# Design review of a minibinder against a Peptidase M15C domain-containing protein

A tryptophan on a loop was the landmark of this site on the target, a Peptidase M15C domain-containing protein. Its broad indole ring lay against the first and third helices of a 69-residue minibinder.

Target sequence: MYKFSNRSLNNLKGVDMKLVDLMTEVLQKSPYDFGIAEGLRTIEKQKEYVRTGKSQTMNSYHLKGKAVDIKVYKDGEVTWDLKYYKEIADLVKRIAAEKGLKITWGGDWKTLVDGPHFQIEK

Starting binder sequence: DLDLSKMSLDDIEFFLMKQEGKEVLYKLYGVDESKANLAKFDSELQEVIKSNISLEEFIKRAKKVVKSQ

Here is the predicted structure of the unmutated complex.
């Protein structure tokens, strides 16, 4: 089935190993390919985001290595349709439950949805 | 300052799928942060994002969504 690219593996460096293991198993069982677009964000990268207007805050699960963003592919092309992110999120939730992990999907947020975003809770 | 014309369409679409990006866009152009307005903004922007149109047309439509708030 699907395997993470070298880019995705590089973007998983410094991410909580429980989250890495979860997303690896999810990809192996996923109906769609996806990659890791971002994982650990350094404090320097966050400062750059704030300076260039890409972020309004210095508080993020990405700074702690507790979050990943994905890009989902449909028929070899990246998709921005939330329904595919939800299908992967449903699988993430089932496998996380089997592993005893608490995961938050940004697509479940009530105000300003974040479909690519998954974070592990303490 | 954020400059969408310096970003590829894929980068803009990914940025605006994320809460961080939506917050930036909304604060730059929005005038009302009520939950109802934010939810309408989010829904309308998501429809623009998945339309997969030219960069110029995407920017035009995204600005219209923000201004309709």
């Amino acid at each position: 089935m699907y395997k993470f690219s070298n880019r995705s593996l590089n973007n998983l460096k410094g991410v909580d190993m429980k989250l890495v293991d979860l997303m690896t198993e999810v990809l192996q069982k996923s109906p769609y390919d996806f990659g890791i677009a971002e994982g650990l964000r350094t404090i320097e990268k966050q400062k750059e985001y704030v300076r260039t207007g890409k972020s309004q805050t210095m508080n993020s699960y990405h700074l702690k290595g507790k979050a990943v963003d994905i890009k989902v592919y449909k028929d070899g092309e990246v998709t921005w349709d939330l329904k595919y992110y939800k299908e992967i999120a449903d699988l993430v939730k089932r496998i996380a439950a089997e592993k005893g992990l608490k995961i938050t999907w940004g697509g479940d947020w009530k105000t300003l949805v974040d479909g690519p975003h998954f974070q592990i809770e303490k | 300052d954020l400059d969408l014309s310096k970003m590829s369409l894929d980068d803009i679409e990914f940025f605006l799928m994320k809460q961080e990006g939506k917050e930036v866009l909304y604060k730059l152009y929005g005038v009302d942060e009520s939950k109802a307005n934010l939810a309408k903004f989010d829904s309308e922007l998501q429809e623009v994002i998945k339309s997969n149109i030219s960069l110029e047309e995407f920017i035009k439509r995204a600005k219209k969504v923000v201004k309709s708030q």

All structures and binding effects described here were predicted by computation, and none was measured in a laboratory. Each step made one or two substitutions in the incumbent, the best design up to that point.

## The acidic pair and the neighbouring loop

Step 1 made K18G in the loop after the binder's first helix, where the lysine had formed salt bridges with target D69 and D114 and rested against P116. The variant was expected to bind far less tightly than the incumbent. It could not be placed reliably on the target, plausibly because glycine removed the charge pairing and loosened the loop.

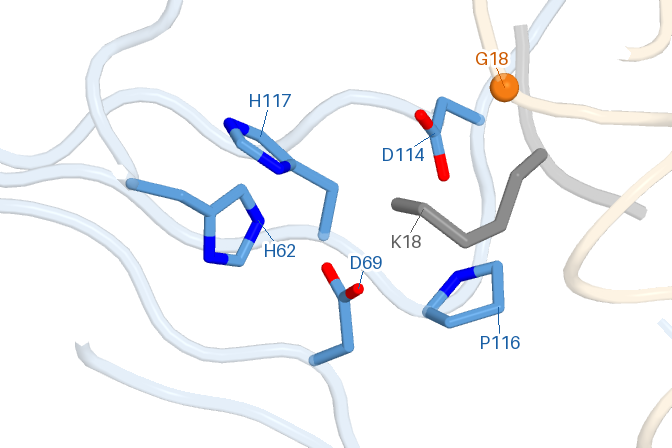
K18G laid onto the earlier pose, with the old side chain gray, the new residue orange, and target D69, D114 and P116 blue. Throughout, dashed lines are the polar contacts of just the one model drawn; the discussion ignores those that don't recur across predictions.

Step 2 tried K18R, putting a different cation in place of the lysine between target D69 and D114. Relative to the incumbent, predicted binding was far worse. No dependable binding mode emerged, which suggested that charge alone was insufficient: a broad guanidinium group may not have fitted where lysine's compact amine did.

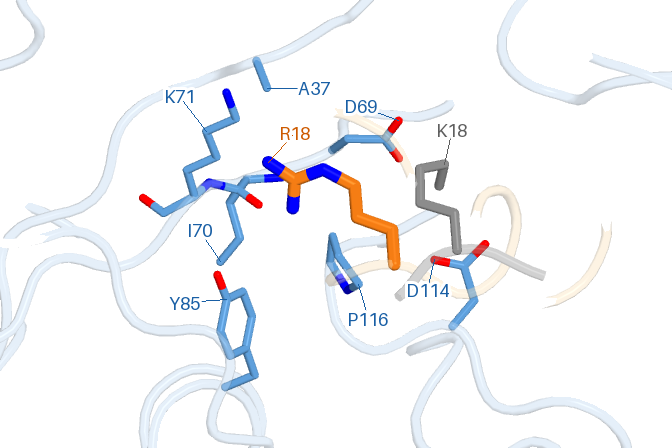
K18R laid onto the earlier pose, near target D69, Y85, D114 and P116.

Step 3 made K22R in the second helix, where the lysine had touched target L112 and hydrogen-bonded to the backbone of V113. It seemed to leave modelled affinity much lower. The complex became uncertain, perhaps because the bond to the backbone required lysine's particular reach and small tip.

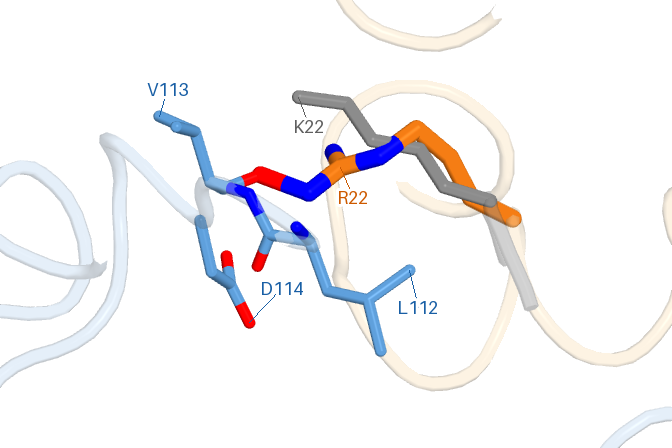
K22R beside target L112, V113 and D114.

## Around the tryptophan

Step 4 made E13N in the first helix, replacing a glutamate that lay against target W80 and hydrogen-bonded to it. Following the substitution, computed binding was essentially unaltered, and the incumbent stayed. N13 still touched the ring without the hydrogen bond, while binder F41 lost contact with target L112. Neither interaction appeared to be worth much.

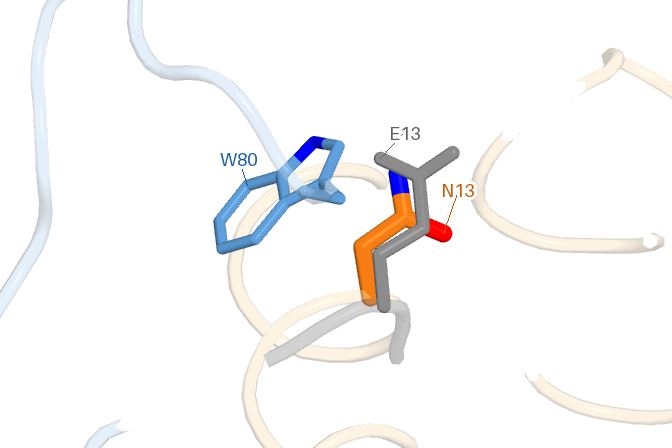
E13N beside target W80.

Step 5 combined D10Y and Q46W. Binder D10, in the first helix, had leaned on target W80, and binder Q46, in the third, had hydrogen-bonded to its backbone. Introduced into the incumbent, the pair produced a large predicted loss in binding. The variant had no trustworthy placement. Two bulky rings may have crowded the tryptophan, though neither could be blamed individually.

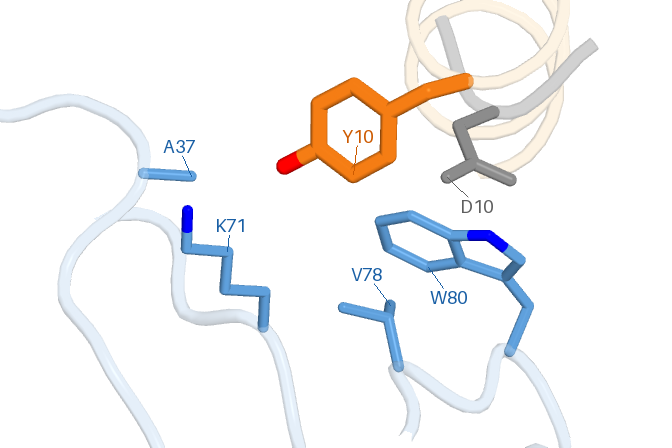
D10Y near target A37, K71, V78 and W80.

Step 6 made E13R, again replacing the glutamate that hydrogen-bonded to target W80. This variant was expected to bind far more tightly, and it became the incumbent. R13 lay against W80 with no new polar bond, so the contacts alone did not explain the gain. Since neutral asparagine had changed little, the benefit probably came from adding a long, positively charged side chain, a type that pairs well with an electron-rich indole.

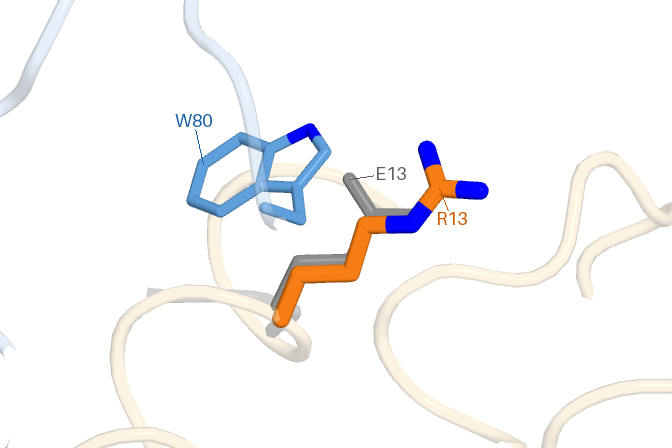
E13R beside target W80.

## The loop from W109 to P116

Step 7 made Q19Y at the start of the second helix. The glutamine had nestled among target W109, L112 and D114, hydrogen-bonding to the L112 backbone and, through its own backbone, to D114. Relative to the incumbent, the variant was predicted to bind far worse. Its position was unresolved, and a rigid phenol ring was probably too large for this niche.

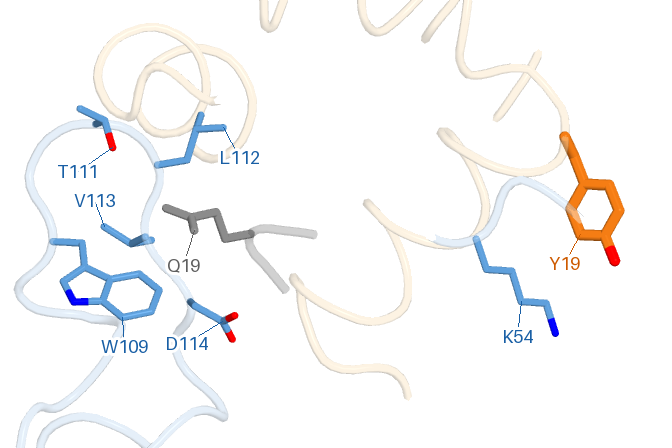
Q19Y laid onto the earlier pose, near target W109, T111, L112 and D114.

Step 8 tried K18Q. In the incumbent, this lysine bridged target D69 and D114, touched P116 and also hydrogen-bonded to H117. The substitution appeared to leave computed affinity far lower. No convincing complex formed. Taken with glycine and arginine, neutral glutamine implied that the site needed both the charge and the shape of lysine.

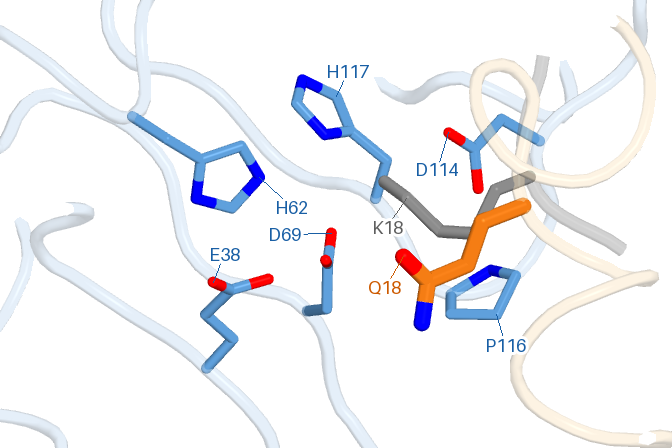
K18Q near target H62, D69, D114 and H117.

Step 9 paired Q19Y with Q46I. Binder Q19 had engaged target W109, L112 and D114, while binder Q46 had bonded to the W80 backbone and touched L82. Following these substitutions, predicted binding was sharply reduced. The binder found no settled position. Q19Y had done as much alone, so the effect of isoleucine could not be read.

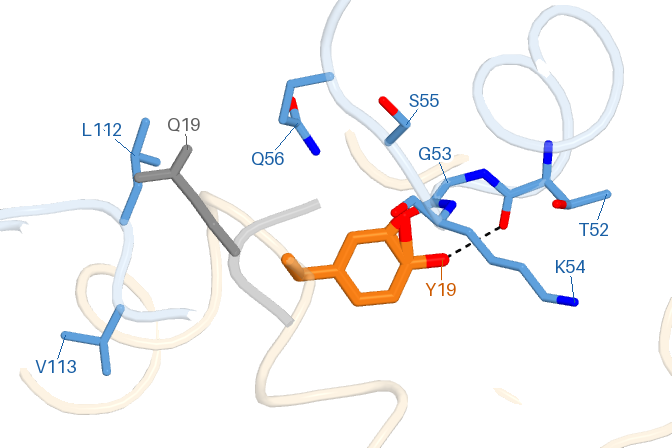
Q19Y with target K54, S55, Q56, L112 and V113.

## The first helix and the flanking contacts

Step 10 made I12L at a first-helix position that had no steady contact with the target. Introduced into the incumbent, it produced a gain in modelled binding and was carried forward. L12 had no steady contact either, although binder D42 now touched target V113. Leucine favors helices more than β-branched isoleucine does, so an indirect effect through the binder's fold was plausible.

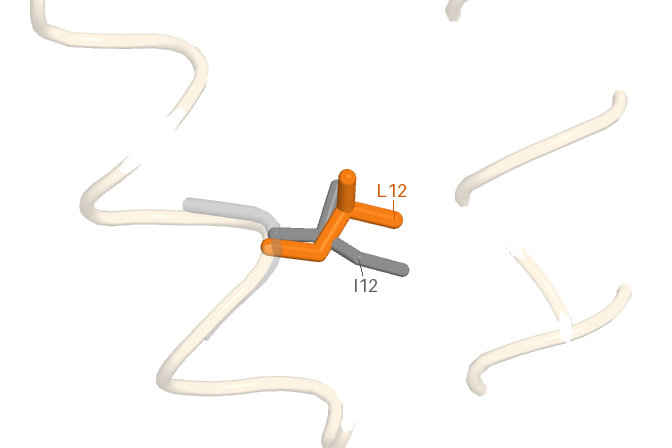
I12L, with no target residue near enough to be drawn.

Step 11 combined R13I and E20H. Binder R13 had rested on target W80, and E20, in the second helix, had formed a salt bridge with target R41 and a hydrogen bond with S55. The variant was expected to bind much less tightly than the incumbent. Its contacts could not be assigned reliably. Losing the cation beside W80 was a reasonable suspect, but histidine may also have fitted poorly near R41.

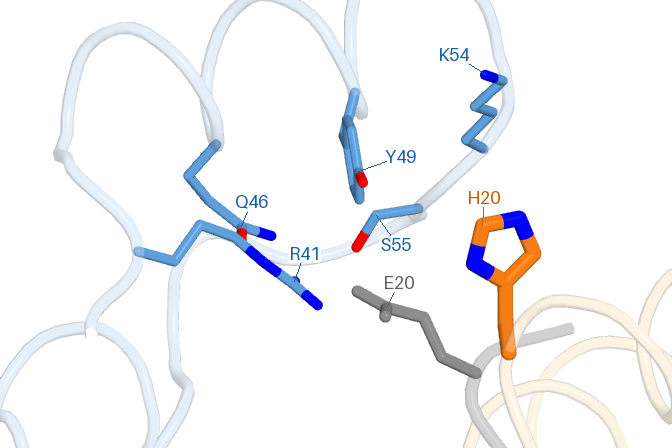
E20H laid onto the earlier pose, near target R41, K54 and S55.

Step 12 made F15E in the first helix and L38V in the third. The phenylalanine had lain along target K54, and the leucine against target T111 and L112. Relative to the incumbent, computed binding was far worse. The model gave no clear docking arrangement. Both substitutions removed nonpolar surface, which could have weakened the interface or the binder's core, and their shares remained unknown.

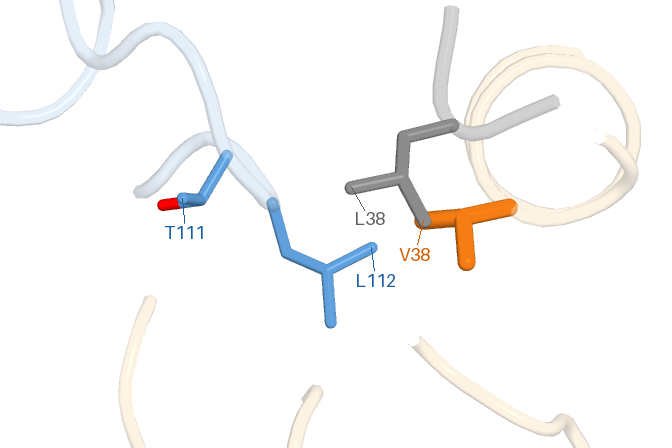
L38V laid onto the earlier pose, beside target T111 and L112.

## The backbone from T111 to V113

Step 13 combined Y26M and D42N. Binder Y26, in the second helix, had touched target L112, while D42, in the third, had contacted V113 and hydrogen-bonded to its backbone. The pair seemed to leave predicted affinity higher, and both were kept. M26 stayed on L112, N42 retained the V113 contacts and added a bond to the target T111 backbone, and binder E33 reached L112. An amide can donate a hydrogen bond where a carboxylate cannot, which may have helped, but neither substitution was tested alone.

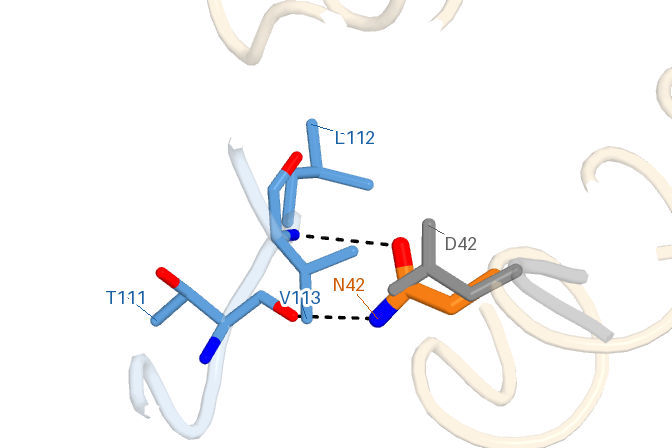
D42N beside target T111, L112 and V113.

Step 14 paired D10E with Q19K. Binder D10 had touched target W80, and Q19 had sat among W109, L112 and D114, its side chain bonding to T111 and the L112 backbone. Following the pair, modelled binding was about unaltered, and neither was adopted. E10 kept W80 and gained a salt bridge with target K71. K19 kept the packing and the backbone bond to D114 but lost the side-chain bonds, and binder M26 left L112. Gains and losses may have cancelled, with flexible lysine apparently fitting where tyrosine had not.

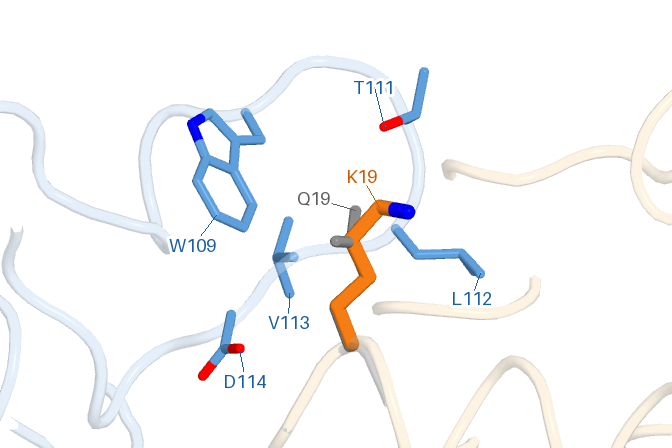
Q19K among target W109, T111, L112 and D114.

## The polar rim

Step 15 made K50R in the third helix, where the lysine had touched target W80 and formed a salt bridge with D81. Introduced into the incumbent, it produced no net change in predicted binding and was set aside. R50 kept only the W80 contact, suggesting that the salt bridge contributed little, as is common for ion pairs exposed to water.

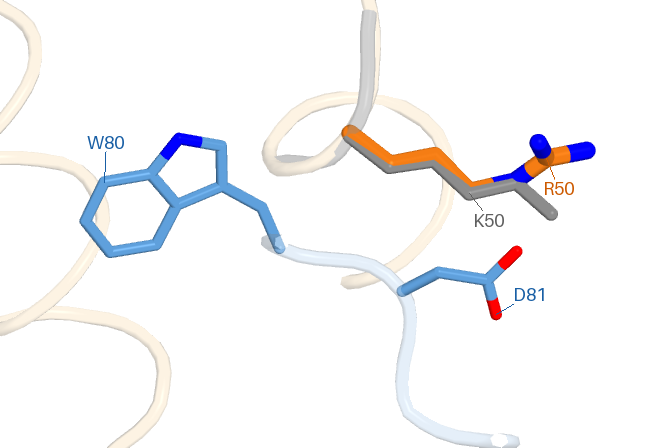
K50R beside target W80 and D81.

Step 16 made E20S, shortening the glutamate that paired with target R41 and hydrogen-bonded to S55. The variant was expected to bind about as well as the incumbent, which stayed in place. S20 gave up those interactions and only grazed target K54. The glutamate therefore looked dispensable, although this did not establish that histidine would be tolerated.

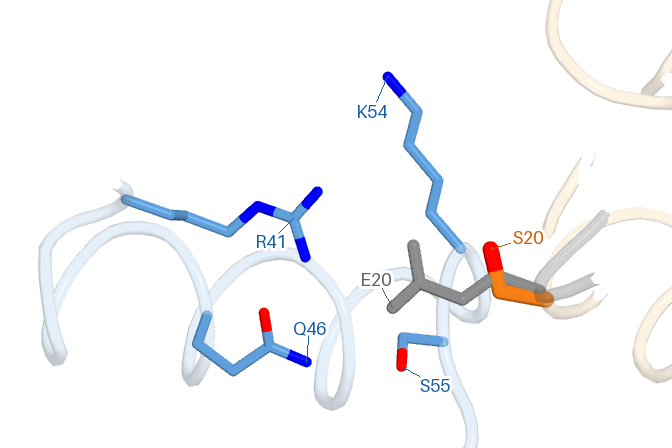
E20S near target R41, K54 and S55.

Step 17 made K27R in the second helix, where the lysine had rested against target Q56. Relative to the incumbent, computed binding was about the same, and the substitution was not retained. R27 made the same contact, which presumably either long side chain could supply.

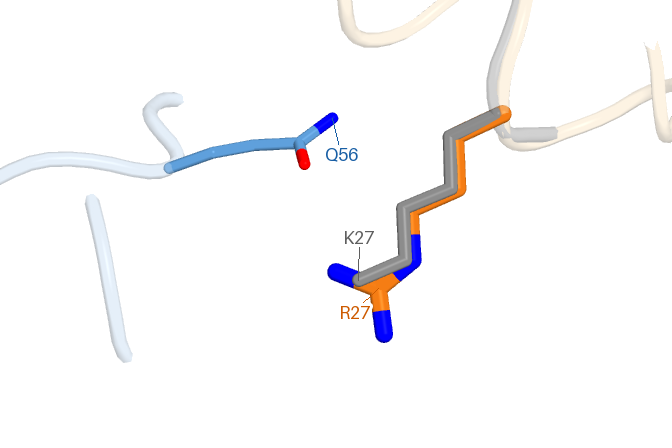
K27R beside target Q56.

## The strand surface beside the tryptophan

Step 18 combined R13K and F14Q in the first helix. Binder R13 had touched target W80, while F14 had spread across A37, D69, K71, W80 and P116. The pair seemed to leave predicted affinity where it was, and the incumbent stood. K13 and Q14 each touched only W80. Elsewhere, binder D10 gained a salt bridge with target K71 and a hydrogen bond to W80, and binder I49 met W80. These additions may have offset the lost ring, while lysine preserved the charge at position 13.

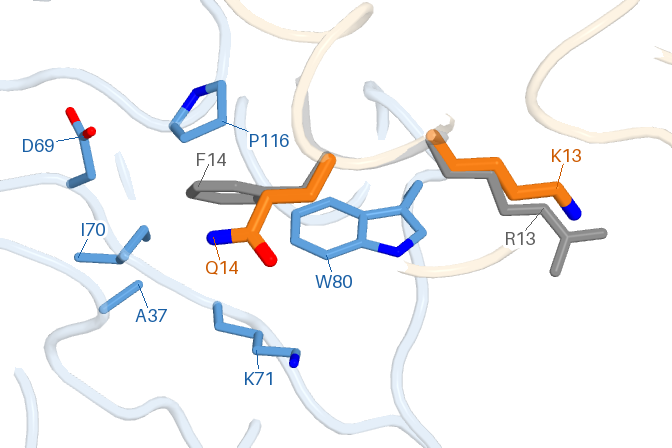
F14Q and R13K near target A37, D69, K71, W80 and P116.

Step 19 made F14I alone, replacing the same ring between the target's strands, W80 and P116. Following this substitution, modelled binding was reduced, and phenylalanine was retained. I14 reached only W80, and binder L2 picked up target G53. Glutamine had lost the same contacts, so their loss was not a full explanation. The difference may have lain in isoleucine's β-branching or in the absence of compensating contacts from binder D10 and I49.

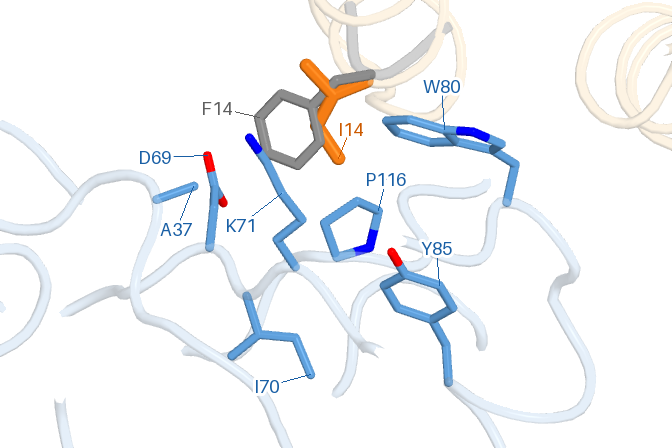
F14I near target A37, D69, K71, W80 and P116.

## The interface as a whole

The best design was the incumbent from step 13, carrying I12L, E13R, Y26M and D42N. It was predicted to bind far better than the starting design, and its interface was modelled with confidence.

Final binder sequence: DLDLSKMSLDDLRFFLMKQEGKEVLMKLYGVDESKANLAKFNSELQEVIKSNISLEEFIKRAKKVVKSQ

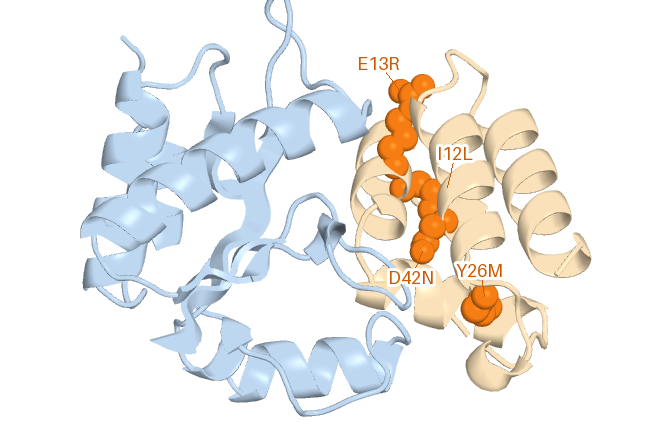
The final complex, with the target pale blue, the binder pale orange and the side chains that differ from the start as orange spheres.

The predictions favored a binder that held target W80, the D69 and D114 pair, and the loop around L112 together. Beside W80, they preferred a long cation at binder position 13, with arginine the best supported. They called for lysine at 18 against the acidic pair, and lysine over arginine at 22 against the V113 backbone. Phenylalanine at 14 gave the broadest cover of the strand surface, and position 19 suited a slender, flexible side chain such as glutamine. Leucine was favored at 12, as were methionine at 26 and asparagine at 42 when taken together.

Binder positions 20, 27 and 50 tolerated the single substitutions tried and looked like the freest places to vary. The predictions argued against replacing K18 or K22, placing tyrosine at 19 or isoleucine at 14, and making the paired substitutions D10Y with Q46W, R13I with E20H, or F15E with L38V.